The target is a protein from Clostridia that contains the N-terminal domain of the ATP synthase F1 delta/epsilon subunit. The site is a stretch of beta strands, largely hydrophobic, with a proline and several acidic residues in the neighboring loops.

Target sequence: MKSFALKILTPERTAFDGIVECLTVTDVNGLVTVLSGHAPMVSVLAPGPLMLLADGKKHIGQTSAGLLHVTREETAVIVDSFEWDAEPKE

The binder is a nanobody, and it starts as: QVQLQESGGGLVQAGGSLRLSCAASGSISSIRIAGWYRQAPGKQREFVAISLGARAEYAGSVKGRFTISRDNAKNTVYLQMNSLEPEDTAVYYCNVVVRGTLYWGQGTQVTVSA

In silico complex, binder last:
């Protein structure tokens, strides 16, 4: 599966900086999924879940409102706060 | 409620400079995230610059030429634009995130002539 660069940024830190296969975030109109080759866009995010797929593994977290930037070079999630969900038990 | 007003746009020759301002008014706490975006005719709105905390990020096409800054005492966000090119022609919009809510300005026209 093709991959792309992703950053998750808050005012305090870079919460994620890596290569992912898939990103799903909550925008104001529902869930938006970004894959490699997605056309450039700017989207407004609402508070809600974020999921990314990295190296075949799913990671889930929660964002505040913010912005999604998709460019040809990278994708950036820019939010006021972000936290990873606790890892579930098997 | 927060209201944003952009100013400083106009007509400038290629190679010139402009400084855009975005004044925030209303019920303002500290601005944590502020940004500038632009939209040229027939194109989608694109990212230009964003200020978050103590750092800034820029679109590749403007890096080295544009600088975002903030004056939190005045609740104002700036975009210093140097070495302007005709391709920079667009309506420029500011936004801010205040306490988890995102606000947009109405936009200011920047036109760069050859």
């Amino acid at each position: 599966m093709k991959s792309f660069a992703l950053k998750i940024l808050t005012p305090e830190r870079t919460a994620f900086d890596g290569i992912v296969e898939c990103l799903t975030v909550t925008d104001v109109n529902g869930l938006v999924t970004v894959l490699s080759g997605h056309a450039p866009m700017v989207s407004v995010l609402a508070p809600g879940p974020l999921m990314l797929l990295a190296d075949g593994k799913k990671h889930i977290g929660q964002t505040s409102a913010g912005l999604l930037h998709v460019t040809r070079e990278e994708t950036a999630v820019i939010v006021d706060s972000f936290e990873w969900d606790a890892e579930p038990k098997e | 409620q927060v209201q944003l007003q952009e100013s400083g746009g106009g007509l400038v020759q290629a190679g010139g400079s402009l400084r855009l301002s975005c004044a925030a008014s209303g019920s303002i706490s500290s601005i944590r995230i502020a940004g500038w975006y632009r939209q040229a005719p027939g194109k989608q709105r694109e990212f230009v610059a964003i200020s978050l905390g103590a750092r800034a990020e820029y679109a590749g096409s403007v890096k080295g030429r544009f600088t975002i800054s903030r004056d939190n005492a005045k609740n104002t966000v700036y975009l210093q634009m140097n070495s302007l090119e005709p391709e920079d022609t667009a309506v420029y919009y500011c936004n801010v995130v205040v306490r988890g809510t995102l606000y947009w300005g109405q936009g200011t026209q920047v036109t760069v002539s050859a």

Every structure and binding change described here is a computational prediction, not a measurement. Residues are numbered sequentially along each chain, with no antibody numbering scheme.

At the start, the nanobody's CDR1 loop meets the target's Pro11, Glu12 and Asp80, CDR2 lies against Leu9 and Ile78, and CDR3 reaches Leu67. Framework residues Tyr37 and Phe47 rest against the target's His69. Each trial mutates the baseline, meaning the best design so far, and is compared with it.

Trial 1 is R32K + L52P. In CDR1, Arg32 forms salt bridges with the target's Glu12 and Asp80, hydrogen-bonds to the Asp80 backbone and leans on Pro11. In CDR2, Leu52 covers the target's Leu9, Thr10 and Pro11. By the model, this variant is less likely to bind. It has no reliable pose, but lysine may not match arginine's spread of hydrogen bonds, and proline may distort CDR2.

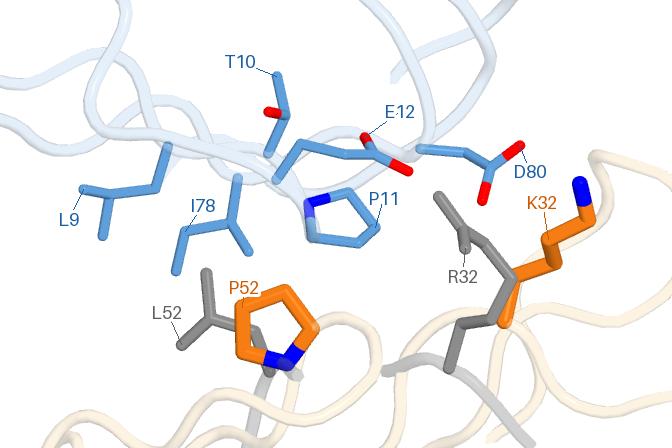
L52P and R32K near the target's Leu9, Pro11, Glu12 and Asp80, with old side chains gray, new ones orange and target residues blue. Dashes in these pictures mark polar contacts in a single prediction; the text goes by what most predictions agree on, which may be fewer bonds.

Trial 2, R32Q + I33Y + I50W, changes the same arginine and two isoleucines. Ile33 in CDR1 nestles among the target's Pro11, Ile78, Val79 and Asp80, while Ile50 in CDR2 touches Ile78. The model finds binding far less likely and cannot place the nanobody with confidence. Lost charge and crowding by the aromatic rings are both plausible causes.

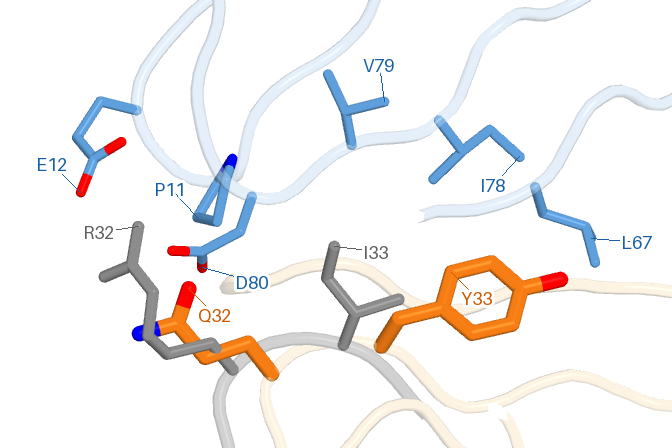
I33Y and R32Q beside the target's Pro11, Glu12, Ile78 and Asp80.

Trial 3 is G53R + L102V. Gly53 in CDR2 only grazes the target's Pro11, and Leu102 in CDR3 sits on the target's Leu67. This design is more likely to bind, by the model, and becomes the baseline. Arg53 lies against Pro11 and forms a salt bridge with the target's Glu12, while Val102 shifts to the target's Val44. The binder's Leu52 also trades Thr10 for Ile78 on the target. Either mutation could account for the gain.

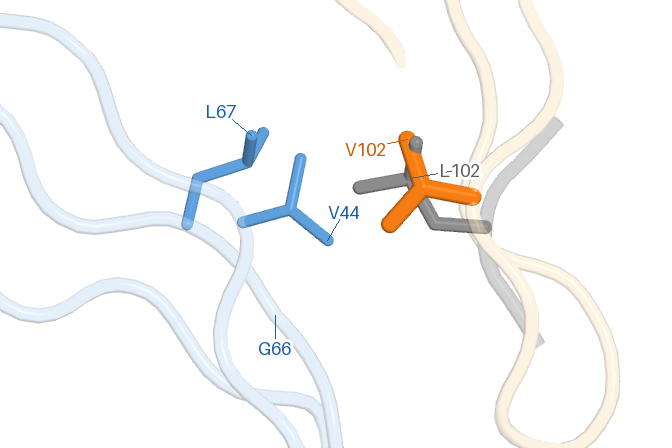
L102V with the target's Val44, Gly66 and Leu67.

Trial 4, I33T + R55Y, changes the well-enclosed Ile33 along with CDR2's Arg55, which hydrogen-bonds to the target's Thr14 and the backbone of Thr10 and Arg13. Binding becomes much less likely in the model, and no dependable pose emerges. Threonine offers less hydrophobic surface, and tyrosine probably cannot reproduce arginine's hydrogen bonds.

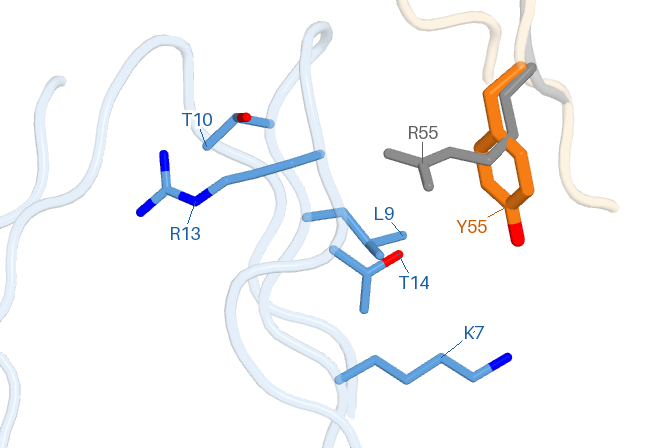
R55Y laid onto the earlier design's pose, near the target's Thr10, Arg13 and Thr14.

Trial 5, R32D + I50E, replaces the binder's arginine facing the target's Glu12 and Asp80, and its isoleucine on the target's Ile78. The result is far less likely to bind, by the model, and its placement is uncertain. Aspartate would presumably repel the acidic pair, while glutamate would put a charge against a hydrophobic surface.

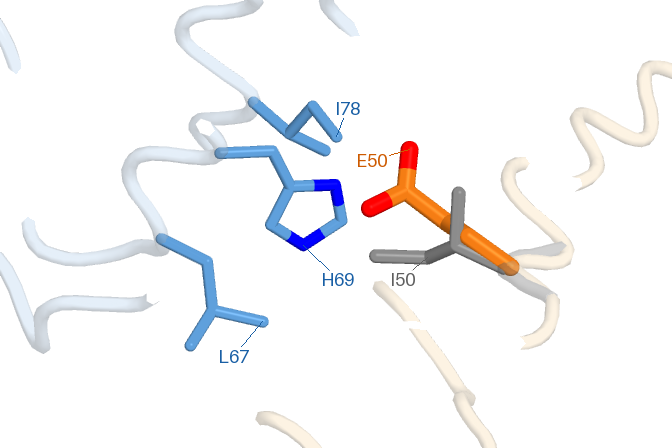
I50E superimposed on the earlier pose, with the target's Leu67, His69 and Ile78.

Trial 6 makes I33L alone, where the isoleucine meets the target's Pro11 and Ile78 through Asp80. The model rates it less likely to bind. Leucine keeps the same partners, though the binder's Leu52 loses touch with Ile78. Since the two side chains are equal in size, shape seems to matter here.

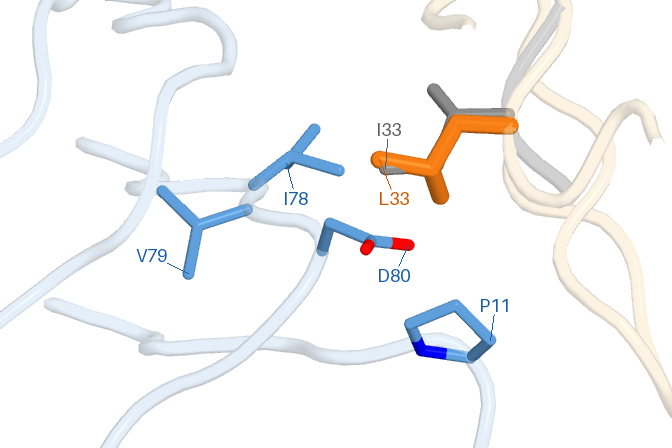
I33L among the target's Pro11, Ile78, Val79 and Asp80.

Trial 7 is L52A + N95L. Leu52 now rests on the target's Leu9 and Ile78, and Asn95 in CDR3 just brushes the target's Leu67. Predicted binding is far less likely, with no trustworthy pose. Alanine may leave a hydrophobic gap, although the change at 95 could also be responsible.

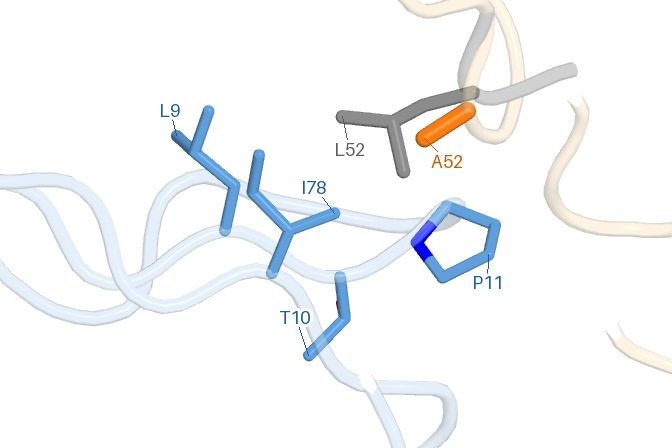
L52A placed on the earlier pose, beside the target's Leu9, Pro11 and Ile78.

Trial 8, I33T + L52I + R53S, alters the binder's Ile33 and Leu52, both on the target's Ile78, and Arg53, which pairs with the target's Glu12. The combination is less likely to bind, according to the model. Thr33 barely reaches the target's Pro11 and Ile78, Ile52 touches both plus Leu9, and Ser53 has no salt bridge. Looser packing at 33 is a plausible cost, and a new salt bridge from the binder's Glu57 to the target's Lys7 does not rescue the design.

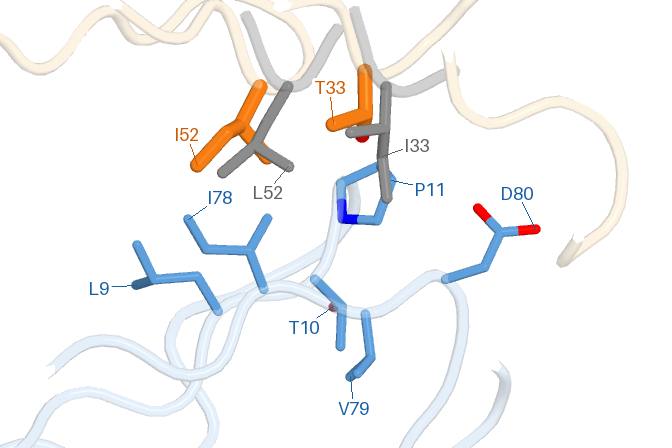
L52I and I33T with the target's Leu9, Pro11, Ile78 and Asp80.

Trial 9 is R32W + R55L + G100T. The arginines engage the target's acidic pair and its Thr14 region, respectively, while Gly100 in CDR3 skims the target's Ala65. The model makes this variant far less likely to bind and settles on no clear pose. Losing both polar networks is a likely explanation.

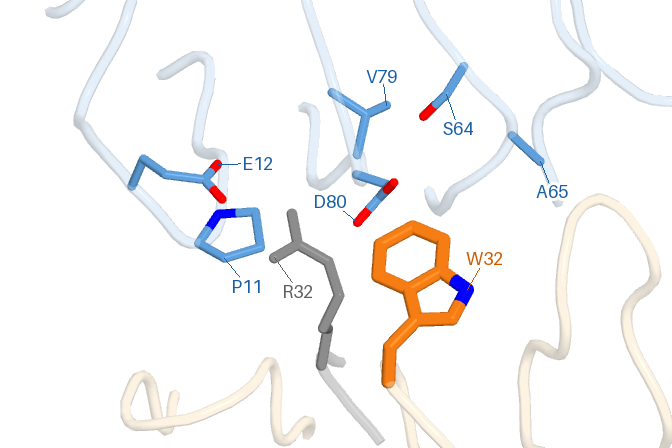
R32W near the target's Pro11, Glu12, Ala65 and Asp80.

Trial 10, R53W + R55Q + V102Y, replaces binder residues that contact the target's Glu12, Thr14 and Val44, in that order. Binding is much less likely by the model. With no reliable structure, the cause could be the bulky rings, the lost arginine contacts or both.

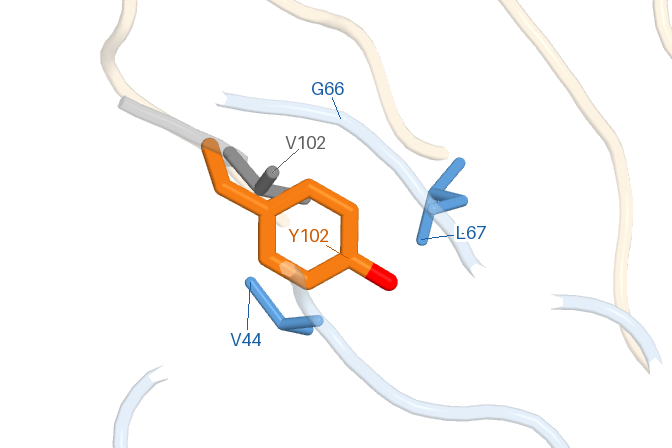
V102Y overlaid on the earlier pose, with the target's Val44, Gly66 and Leu67.

Trial 11 is R32M + L52T + R55W, at binder positions that meet the target's acidic pair, Leu9 and Thr14, respectively. It comes out far less likely to bind, and the model cannot position it reliably. Methionine cannot form salt bridges and threonine is smaller and more polar than leucine, but the individual effects cannot be separated.

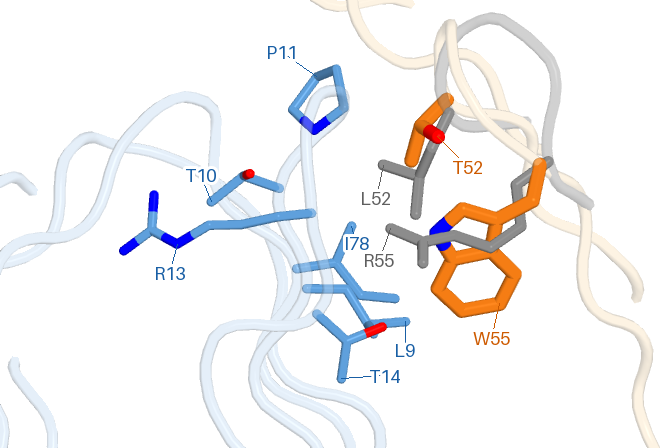
R55W and L52T laid onto the earlier pose, near the target's Leu9, Arg13, Thr14 and Ile78.

Trial 12 makes V97L in CDR3, where the valine scarcely reaches the target's Ala65. The model judges it more likely to bind, and it joins the baseline. Leu97 now sits against Ala65, suggesting that its extra length fills space beside that small residue.

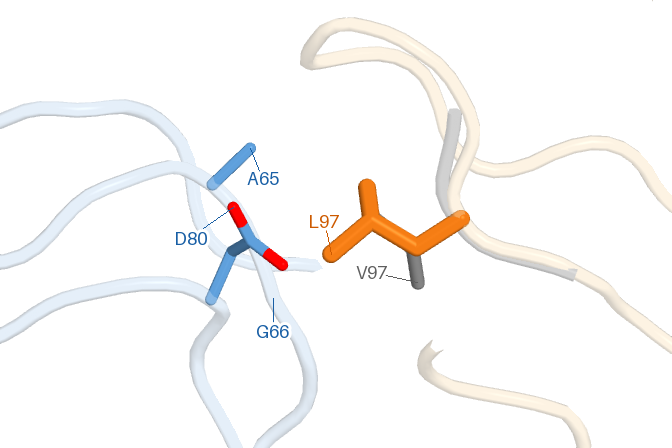
V97L with the target's Ala65, Gly66 and Asp80.

Trial 13 is R55K + N95Q + L97V. The binder's Arg55 holds the target's backbone and Thr14, Asn95 grazes the target's Leu67, and Leu97 covers its Ala65. By the model, binding is far less likely. Lys55 keeps only the Thr14 hydrogen bond and Val97 leaves Ala65. Those losses may outweigh new contacts with Leu67 from the binder's Gln95, Tyr37 and Trp104.

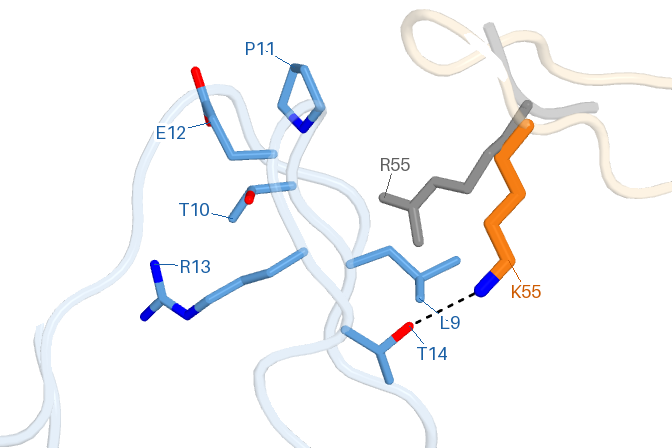
R55K beside the target's Thr10, Arg13 and Thr14.

Trial 14, N95Y, changes only the binder's asparagine at the edge of the target's Leu67. This variant is far less likely to bind in the model. Tyr95 contacts Leu67 and hydrogen-bonds to the target's His69, but the binder's Tyr37 loses its hold on both His69 and Val42. The new ring appears to displace a more valuable framework contact.

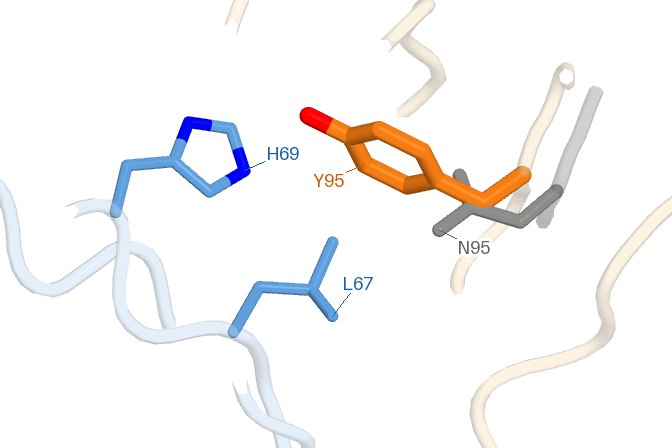
N95Y with the target's Leu67 and His69.

Trial 15 makes L52I alone, where the leucine currently touches the target's Leu9, Pro11 and Ile78. The model finds it about as likely to bind, so the baseline stays. Isoleucine keeps those partners, which suggests that either shape fits. Elsewhere, the binder's Leu97 gains contact with the target's Asp80, while its Arg32 loses the hydrogen bond to that residue's backbone.

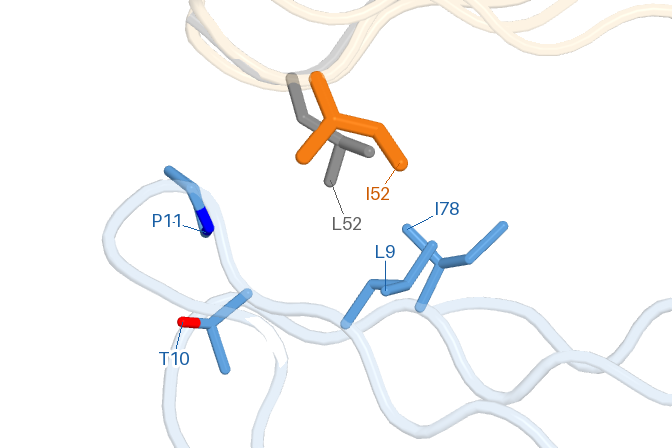
L52I against the target's Leu9, Thr10, Pro11 and Ile78.

Trial 16 is L52I + R53G + V102I. Alongside the same leucine, it changes Arg53, paired with the target's Glu12, and Val102, on the target's Val44. The design is more likely to bind, by the model, and becomes the baseline. Ile52 adds the target's Thr10, Gly53 gives up the salt bridge, and Ile102 spans the target's Val44 and Leu67. Since L52I alone is neutral, broader packing at 102 is an appealing explanation, though glycine or the combination could contribute.

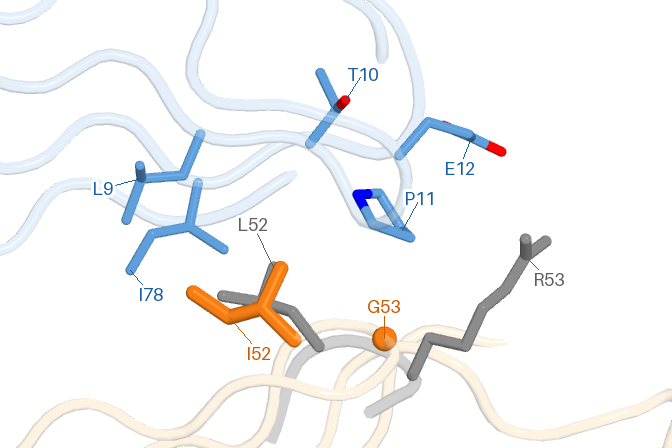
L52I and R53G near the target's Thr10, Pro11, Glu12 and Ile78.

That design is the best overall. It carries L52I + V97L + L102I, with position 53 back at glycine. The model places it confidently and rates it far more likely to bind than the start.

Final sequence: QVQLQESGGGLVQAGGSLRLSCAASGSISSIRIAGWYRQAPGKQREFVAISIGARAEYAGSVKGRFTISRDNAKNTVYLQMNSLEPEDTAVYYCNVLVRGTIYWGQGTQVTVSA

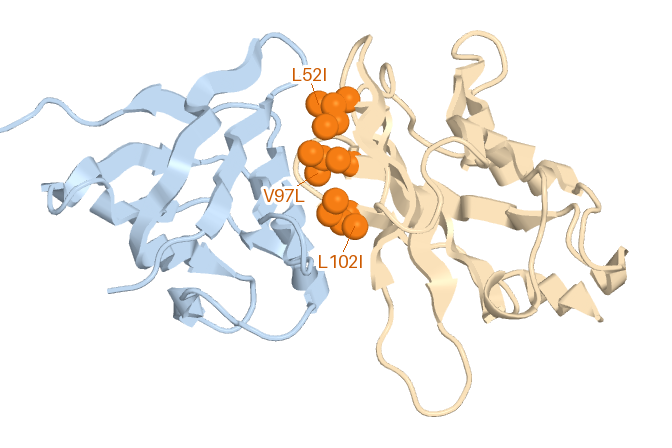
The final complex, with the target pale blue, the binder pale orange and side chains that differ from the start as orange spheres.

For this target, the predictions favor a closely fitted hydrophobic center with arginines at its edge. On the binder, that means isoleucine at 33 and 50 and leucine or isoleucine at 52, together covering the target's Leu9, Pro11 and Ile78. In CDR3, they favor Leu97 on the target's Ala65 and, less certainly, Ile102 across its Val44 and Leu67. The binder's Arg32 suits the target's Glu12 and Asp80, and its Arg55 suits the backbone near the target's Thr14. Every variant replacing either arginine fares worse, although neither is changed alone. A further salt bridge from position 53 appears dispensable.

The predictions also favor keeping the small Asn95, leaving the binder's Tyr37 and Phe47 on the target's His69. They argue against acidic residues facing the acidic loops, smaller or polar side chains in the hydrophobic center, and large rings that gain contacts at the expense of existing ones.